# Shaping a nanobody against a PTS EIIA protein

The target was a PTS EIIA type-2 domain-containing protein from Bacillota.

Target sequence: MVTSILDIQHIAFDSSVTTKDEALQFIADFAKEKEIVKSAKTYYKGLKKREQEVTTGFKSSIAIPHCKHKTVKKPALMLVKFTNPIEWESMDHQPVHMTFALAIPEGKNQEHLTLLSTISRALIDETFTKSIIEAATAEELHATIQNKLLAQSD

Starting nanobody, numbered sequentially rather than by an antibody scheme: QVQLQESGGGLVQPGGSLRLSCAASGFSLGFDTMNWVRQAPGEGREWVSSITWDGSRTYYADSVKGRFTIARDNVKNTLYLLMDSLKSDDTAVYYCARGLLPGPGPADEMISWGQGTQVTVSS

The two are predicted to dock like this:
């Protein structure tokens, strides 16, 4: 379960997005392209609705956009790294460059909440977050995250 | 297994004070943002306060800001809510909850809940 939490094909890099709304749209389109969701449009609206409740901007240039929605076919973690700084109303008042985007299917999902909690706890480790912000390739990001999550599950 | 047990509720006069406690077992508080959420009779759940895993940030609903104080003692694995200047509108069942995200979040993103403790503010 932990070893399949992040698919390397669910890692993307973008150099054109500059706003949170554009980033959420990019994530929704990416999720549809990877067949994580049934509808990009519906997922995008779900992400926006969740953002309006309370920001998902964390710190260390990271945000955790997510929503639970019927359009989600399977639980997934998507990583999208943005070249341009994006205002996300983060806890440390700094812009975001990296998103840990979480797609959560509707239904009985305590296991999915446990998965999201595991990812959230990894983000508390500032050595880890520095490593993922500094990583330059999908392979480096994937390995760094896989190793962190495996170490936590023991 | 993860368990959260609230205590310290009761009947108090308006203007009075209470200290709620939430004892955690089956996990260490030091890795989780912890929350107080309340539910008045016939109402939905209302987020009250959050404290980050390391205690470095606290958050309060506008309705309680300046009157309530959230605190954690990671050595005793216990969460607290100090409630001062209580009003009848504060009457509710108070739950502690383990948060999904490192910051404050909506009630449906809590991964563990206590059974609740009743607070009644009445003259």
């Amino acid at each position: 379960m932990v070893t399949s939490i992040l698919d390397i094909q669910h890692i993307a890099f973008d150099s054109s997005v500059t706003t949170k709304d554009e980033a959420l749209q990019f994530i929704a389109d990416f999720a549809k392209e990877k067949e994580i969701v049934k509808s990009a449009k519906t997922y995008y609206k779900g992400l926006k609705k969740r953002e309006q409740e309370v920001t998902t901007g964390f710190k260390s240039s990271i945000a955790i956009p997510h929503c639970k929605h019927k359009t989600v076919k399977k639980p997934a973690l998507m990583l999208v790294k943005f070249t341009n700084p994006i205002e996300w109303e983060s806890m440390d008042h700094q812009p975001v460059h990296m998103t840990f985007a979480l797609a959560i299917p509707e239904g009985k999902n305590q296991e999915h909440l446990t998965l999201l909690s595991t990812i959230s706890r990894a983000l508390i480790d500032e050595t880890f977050t520095k490593s993922i912000i500094e990583a330059a390739t999908a392979e480096e990001l994937h390995a760094t995250i896989q190793n962190k999550l495996l170490a936590q599950s023991d | 297994q993860v368990q959260l047990q609230e205590s310290g509720g009761g009947l108090v006069q308006p203007g009075g004070s209470l200290r709620l406690s939430c004892a955690a077992s089956g996990f260490s508080l030091g890795f989780d943002t912890m929350n107080w959420v309340r539910q008045a009779p016939g109402e939905g759940r209302e987020w009250v306060s959050s404290i980050t895993w390391d205690g470095s940030r606290t958050y309060y609903a506008d309705s309680v800001k300046g009157r309530f104080t959230i605190a954690r003692d990671n050595v005793k694995n216990t969460l607290y809510l100090l409630m001062d200047s209580l009003k009848s509108d504060d009457t509710a069942v108070y739950y502690c909850a383990r948060g999904l995200l490192p910051g404050p979040g909506p009630a449906d993103e809590m991964i563990s809940w206590g059974q609740g403790t009743q607070v009644t503010v009445s003259s």

Every structure and binding effect here was computed, not measured.

## The CDR2 and CDR3 loops

The first mutant put leucine in place of the binder's Trp53 and phenylalanine in place of its Gly105, and was predicted to weaken binding. In CDR2, Trp53 had rested against the target's Phe58 and Ile124, while Gly105 in CDR3 had grazed target Val54. The mutant could not be placed reliably, so its contacts offered no explanation, and neither change could be blamed alone.

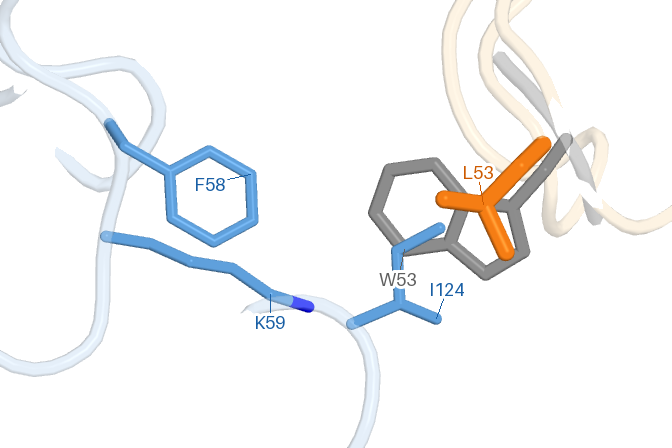
Leucine in place of binder Trp53, overlaid on the earlier pose near target Phe58, Lys59 and Ile124, with the old side chain gray, the new one orange and the target's residues blue. These views use one predicted model apiece and draw its polar contacts as dashes; the text follows the consensus of the predictions, so the two can differ.

With isoleucine in place of Gly103 and serine in place of Pro106, both in CDR3, the modelled interaction got stronger. Glycine had hardly reached the target's Met91, whereas isoleucine nestled against target Thr56, Phe58, Ile64 and Met91, a largely greasy patch suited to a branched hydrocarbon. Serine touched target Arg50 more lightly than proline had, the pose shifted, and the backbone of binder Pro104 gained a hydrogen bond to that arginine. Filling the patch plausibly helped, though the changes were not separated. This mutant became the incumbent, the design on which further changes were made.

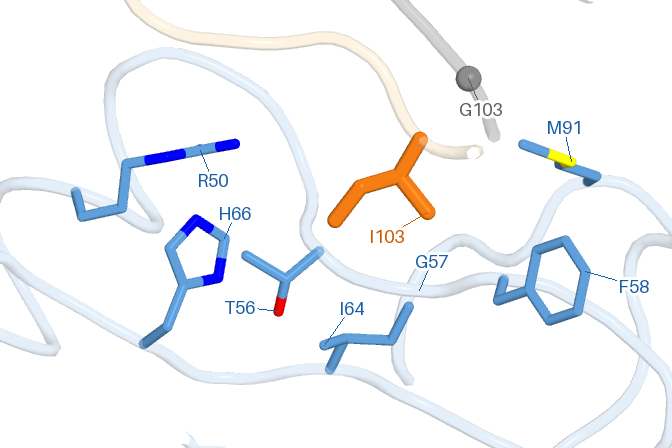
Isoleucine in place of binder Gly103, with target Thr56, Phe58, Ile64 and Met91.

Lysine in place of the binder's Gly105 was expected to make a weaker binder. Glycine had brushed target Arg50, and lysine merely skimmed that residue and target Val54. Elsewhere, binder Thr52 lost contact with target Met91, and binder Arg98 came near the similarly charged target Arg121. The loop may have given up glycine's flexibility for little in return.

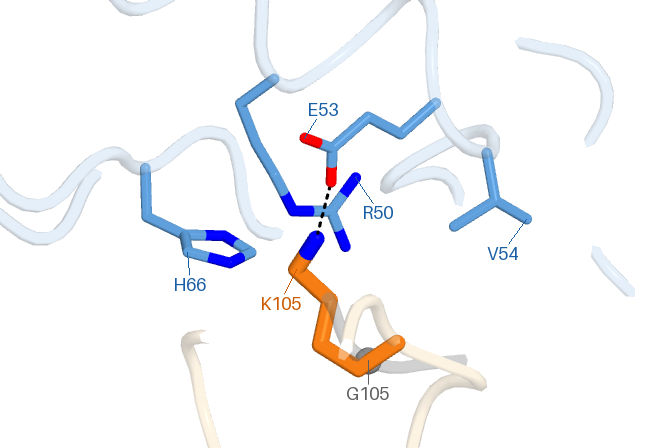
Lysine in place of binder Gly105, with target Arg50, Glu53, Val54 and His66.

Proline in place of the binder's Trp53 was predicted to strengthen binding, and was carried forward. It gave up tryptophan's contacts with target Phe58 and Ile124 for a faint touch on Met91. However, the binder's framework residue Trp47 now met target Glu53, and binder Arg57 traded a hydrogen bond to the target's Met91 backbone for one to His93, which it also lay against. The benefit was probably indirect, with proline's rigid ring helping to position other residues.

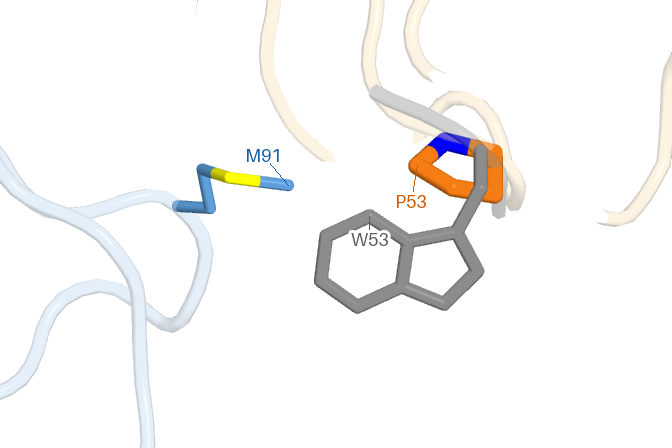
Proline in place of binder Trp53 beside target Met91, with the old binder overlaid on the new pose.

The modelled interaction got much weaker with arginine in place of the binder's Tyr59. Tyrosine had covered target Val54 and Thr55 while hydrogen-bonding to the backbone of target Glu89. Arginine kept only a glancing contact with that valine, the pose moved, and binder Trp47 came away from target Glu53 and Val54. A flexible, charged chain apparently could not stand in for a flat ring tipped with a hydroxyl.

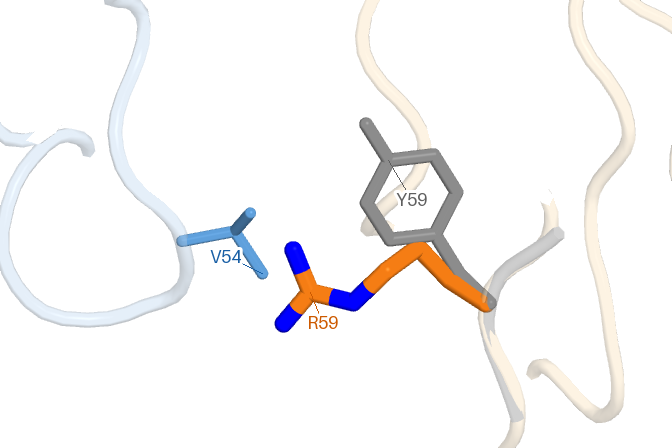
Arginine in place of binder Tyr59 beside target Val54, with the old binder overlaid on the new pose.

A mutant with proline in place of Leu100 in CDR3 was expected to be a stronger binder, and became the incumbent. Both residues leaned on target Leu113, Leu116 and Ser117, and both made a backbone hydrogen bond to target Ser120. The gains lay farther along the loop: the backbone of binder Ala107 hydrogen-bonded to target Glu53, and binder Ile111 met target Leu113, although binder Pro104 left target Met91. Proline restricts the backbone and may have held CDR3 in a suitable shape.

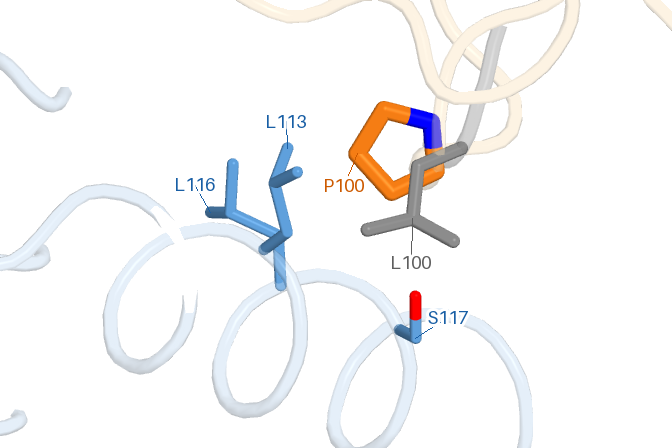
Proline in place of binder Leu100, with target Leu113, Leu116 and Ser117.

## Around the target's Met91 loop

Valine in place of the binder's Thr52 made the modelled interaction stronger and was kept. Both side chains sat against target Met91, so the contacts alone did not explain the difference. Valine has nearly the shape of threonine, with a methyl where the hydroxyl was, which plausibly suited methionine's nonpolar side chain.

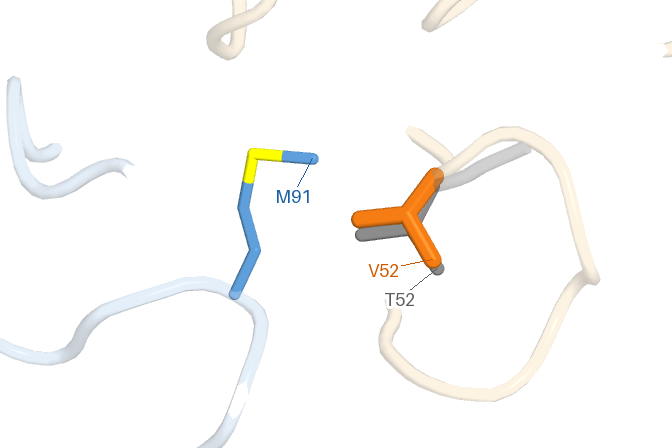
Valine in place of binder Thr52, next to target Met91.

Tyrosine in place of that new Val52 was predicted to weaken binding greatly. It preserved the contact with target Met91 and even added a hydrogen bond to the backbone of target Gly57. Nothing in those contacts accounted for the loss, but the site may favor a compact nonpolar residue over a large ring.

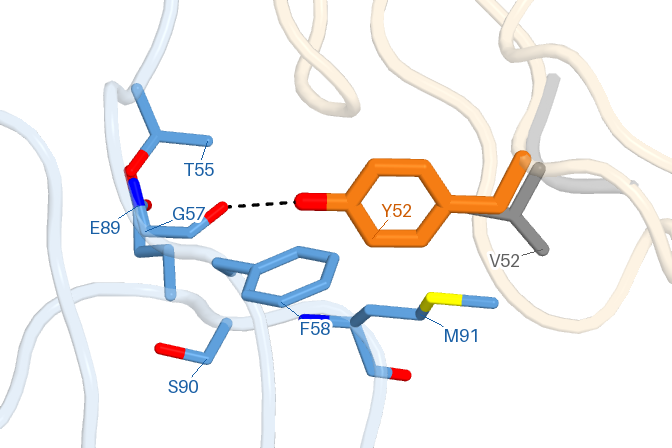
Tyrosine in place of binder Val52, with target Gly57, Phe58, Glu89 and Met91.

Glutamine in place of the binder's Tyr59, together with aspartate in place of its Ser106, was expected to give a far weaker binder. Glutamine still touched target Val54 but lost tyrosine's hold on Thr55 and the Glu89 backbone. Serine had lain against target Arg50 and hydrogen-bonded to target Glu53. Aspartate made a salt bridge with that arginine and a hydrogen bond to target His66, but also brought negative charge close to Glu53. The missing ring, the repulsion or both could have been responsible.

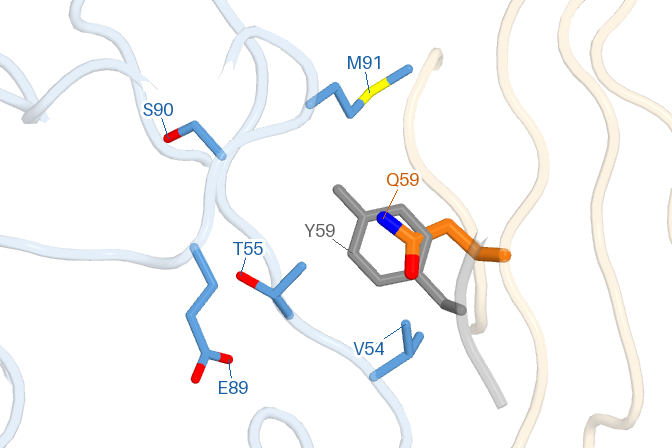
Glutamine in place of binder Tyr59, with target Val54, Thr55 and Glu89.

With tyrosine in place of Ser56 in CDR2, the modelled interaction got weaker. Serine had just reached target His93, while tyrosine found no lasting partner. Binder Asp54 gained a salt bridge to target Lys59, but binder Arg57 exchanged its hydrogen bonds to the target's His93 and Ser90 backbone for one to the Met91 backbone. Disturbing this neighbor may have outweighed the gain.

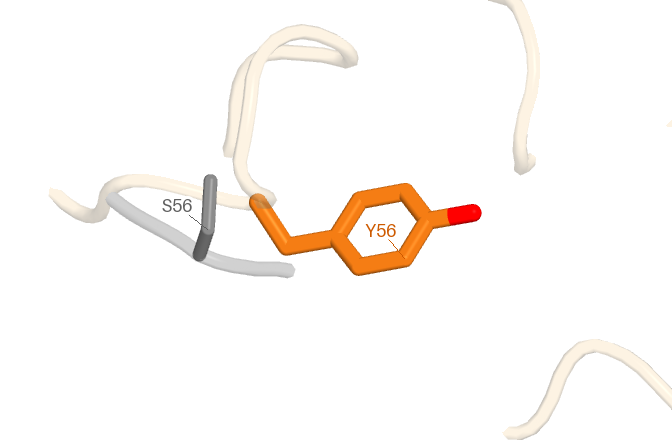
Tyrosine in place of binder Ser56, with the old binder overlaid on the new pose and no target residue near enough to draw.

## Facing the target's Arg50 and His66

Glutamate in place of the binder's Gly105 was predicted to weaken binding sharply. Glycine had only brushed target Arg50 and Val54, and glutamate formed a salt bridge with the arginine, so the contacts would have suggested the opposite. Since lysine had also fared poorly here, a need for glycine's small size or backbone freedom seemed likelier than a preference for either charge.

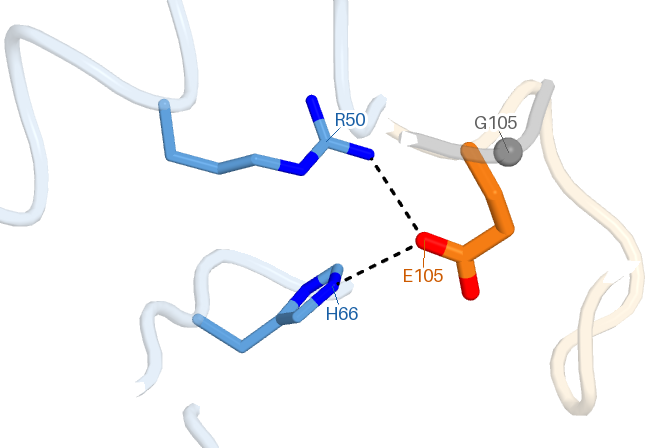
Glutamate in place of binder Gly105, with target Arg50 and His66.

Aspartate in place of Glu109 in CDR3 left the modelled interaction much weaker. Glutamate had formed a salt bridge with target Arg50 and both hydrogen-bonded to and lain along target His66. Aspartate retained the polar links and added a hydrogen bond to target His112, but no longer sat snugly against His66. Binder Pro102 also lost target Ile124. With the charge unchanged, glutamate's extra methylene appeared to matter.

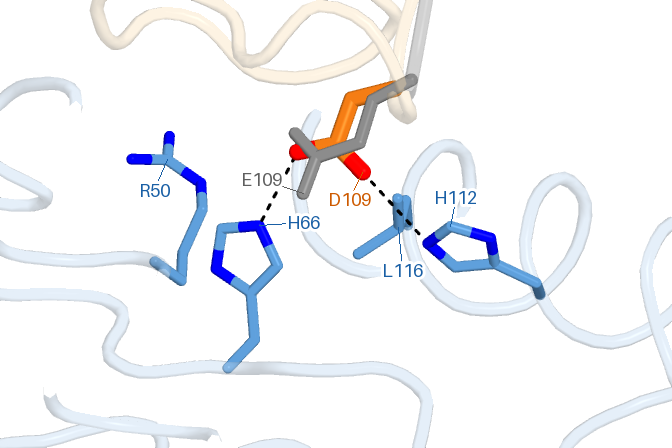
Aspartate in place of binder Glu109, with target Arg50, His66, His112 and Leu116.

The mutant with serine in place of the same Glu109 was expected to be a much weaker binder. The salt bridge to target Arg50 and the hydrogen bond to His66 both vanished, leaving faint contact with target His66 and Leu116. Taken with aspartate, this suggested that the position needed reach, and probably charge as well.

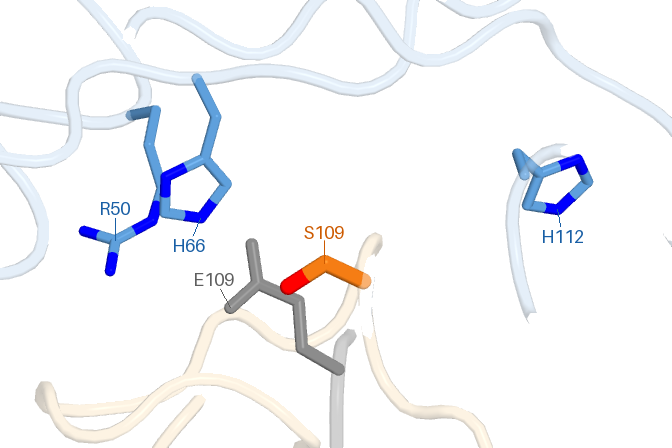
Serine in place of binder Glu109, with target Arg50, His66 and His112.

Methionine in place of the binder's Ser106 was predicted to weaken binding substantially. Serine had fitted against target Arg50 and hydrogen-bonded to target Glu53. No dependable pose emerged for the mutant, so any explanation was tentative, but methionine is bulkier and has no hydroxyl to offer this charged surface.

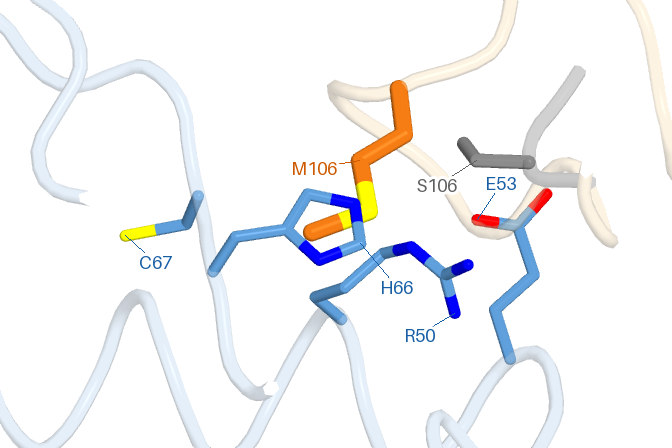
Methionine in place of binder Ser106, overlaid on the earlier pose near target Arg50, Glu53, His66 and Cys67.

## Near the target's His93 and Leu116

The modelled interaction became far weaker with leucine in place of Arg57 in CDR2. Arginine had stretched along target Glu89, Ser90, Met91 and His93, hydrogen-bonding to the histidine and the Ser90 backbone. Leucine reached only the methionine. Binder Tyr59 and Ala107 also lost their hydrogen bonds to the target, suggesting that arginine's length and polar tip supported more than its own contacts.

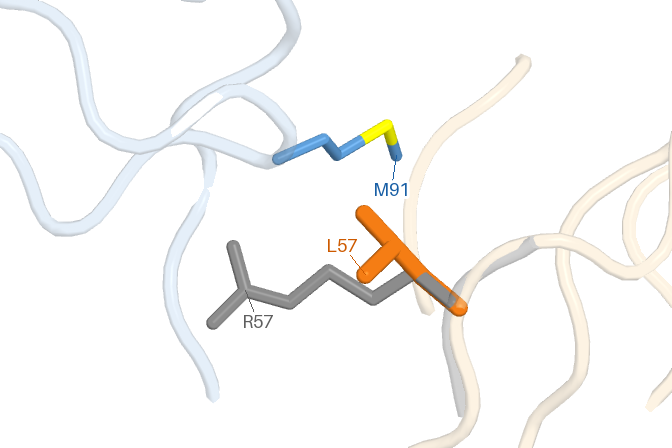
Leucine in place of binder Arg57 beside target Met91, with the old binder overlaid on the new pose.

Phenylalanine in place of Leu101 in CDR3 was expected to yield a far weaker binder. Leucine had sat firmly against target Leu116, whereas the ring only skimmed target Leu116, Ser117 and Ser120. Both residues are hydrophobic, so shape was the likelier problem on this helical surface.

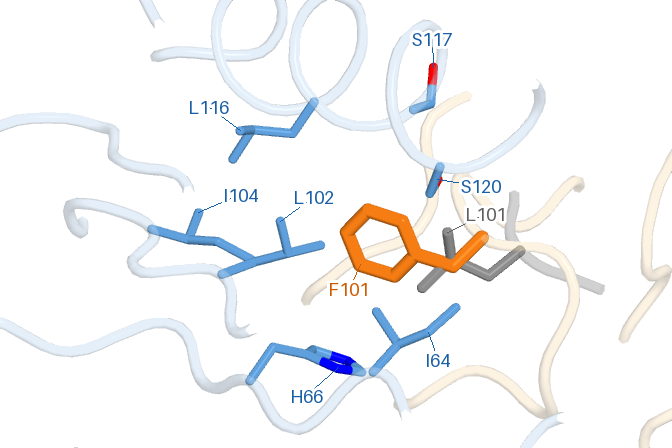
Phenylalanine in place of binder Leu101, with target Ile64, His66, Leu116, Ser117 and Ser120.

## The whole interface

The best design was the incumbent established by valine in place of Thr52. It also carried Pro53, Pro100, Ile103 and Ser106, had a confidently modelled interface, and was predicted to bind far more strongly than the starting nanobody.

Final sequence: QVQLQESGGGLVQPGGSLRLSCAASGFSLGFDTMNWVRQAPGEGREWVSSIVPDGSRTYYADSVKGRFTIARDNVKNTLYLLMDSLKSDDTAVYYCARGPLPIPGSADEMISWGQGTQVTVSS

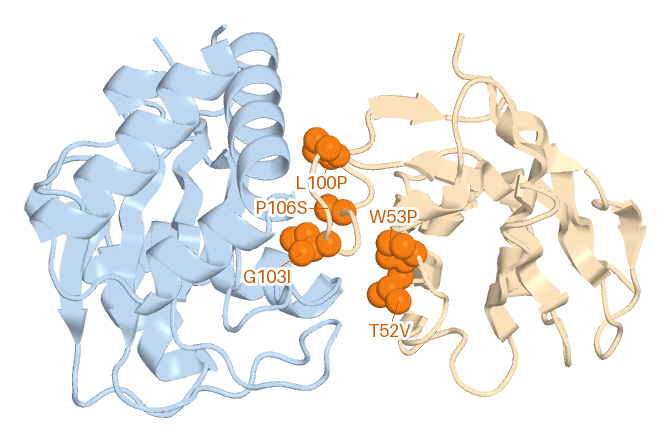
The final complex, with the target pale blue, the binder pale orange and the side chains that differ from the start as orange spheres.

In CDR2, the predictions favored a compact nonpolar Val52 against target Met91, a rigid Pro53, a long, hydrogen-bonding Arg57 along the target's Glu89 to His93 stretch, and an aromatic Tyr59 over target Val54 and Thr55.

In CDR3, they favored nonpolar residues from Pro100 through Ile103 against the target's Phe58, Ile64, Leu116 and Ile124. Beyond these, they favored a flexible Gly105, a small polar Ser106 beside target Glu53, and a Glu109 long enough to lie along target His66 while pairing with Arg50.

They argued against bulky side chains at binder positions 52, 56 and 106, an aromatic ring at 101, replacing glycine at 105 and shortening 109, even where the change added a hydrogen bond or salt bridge.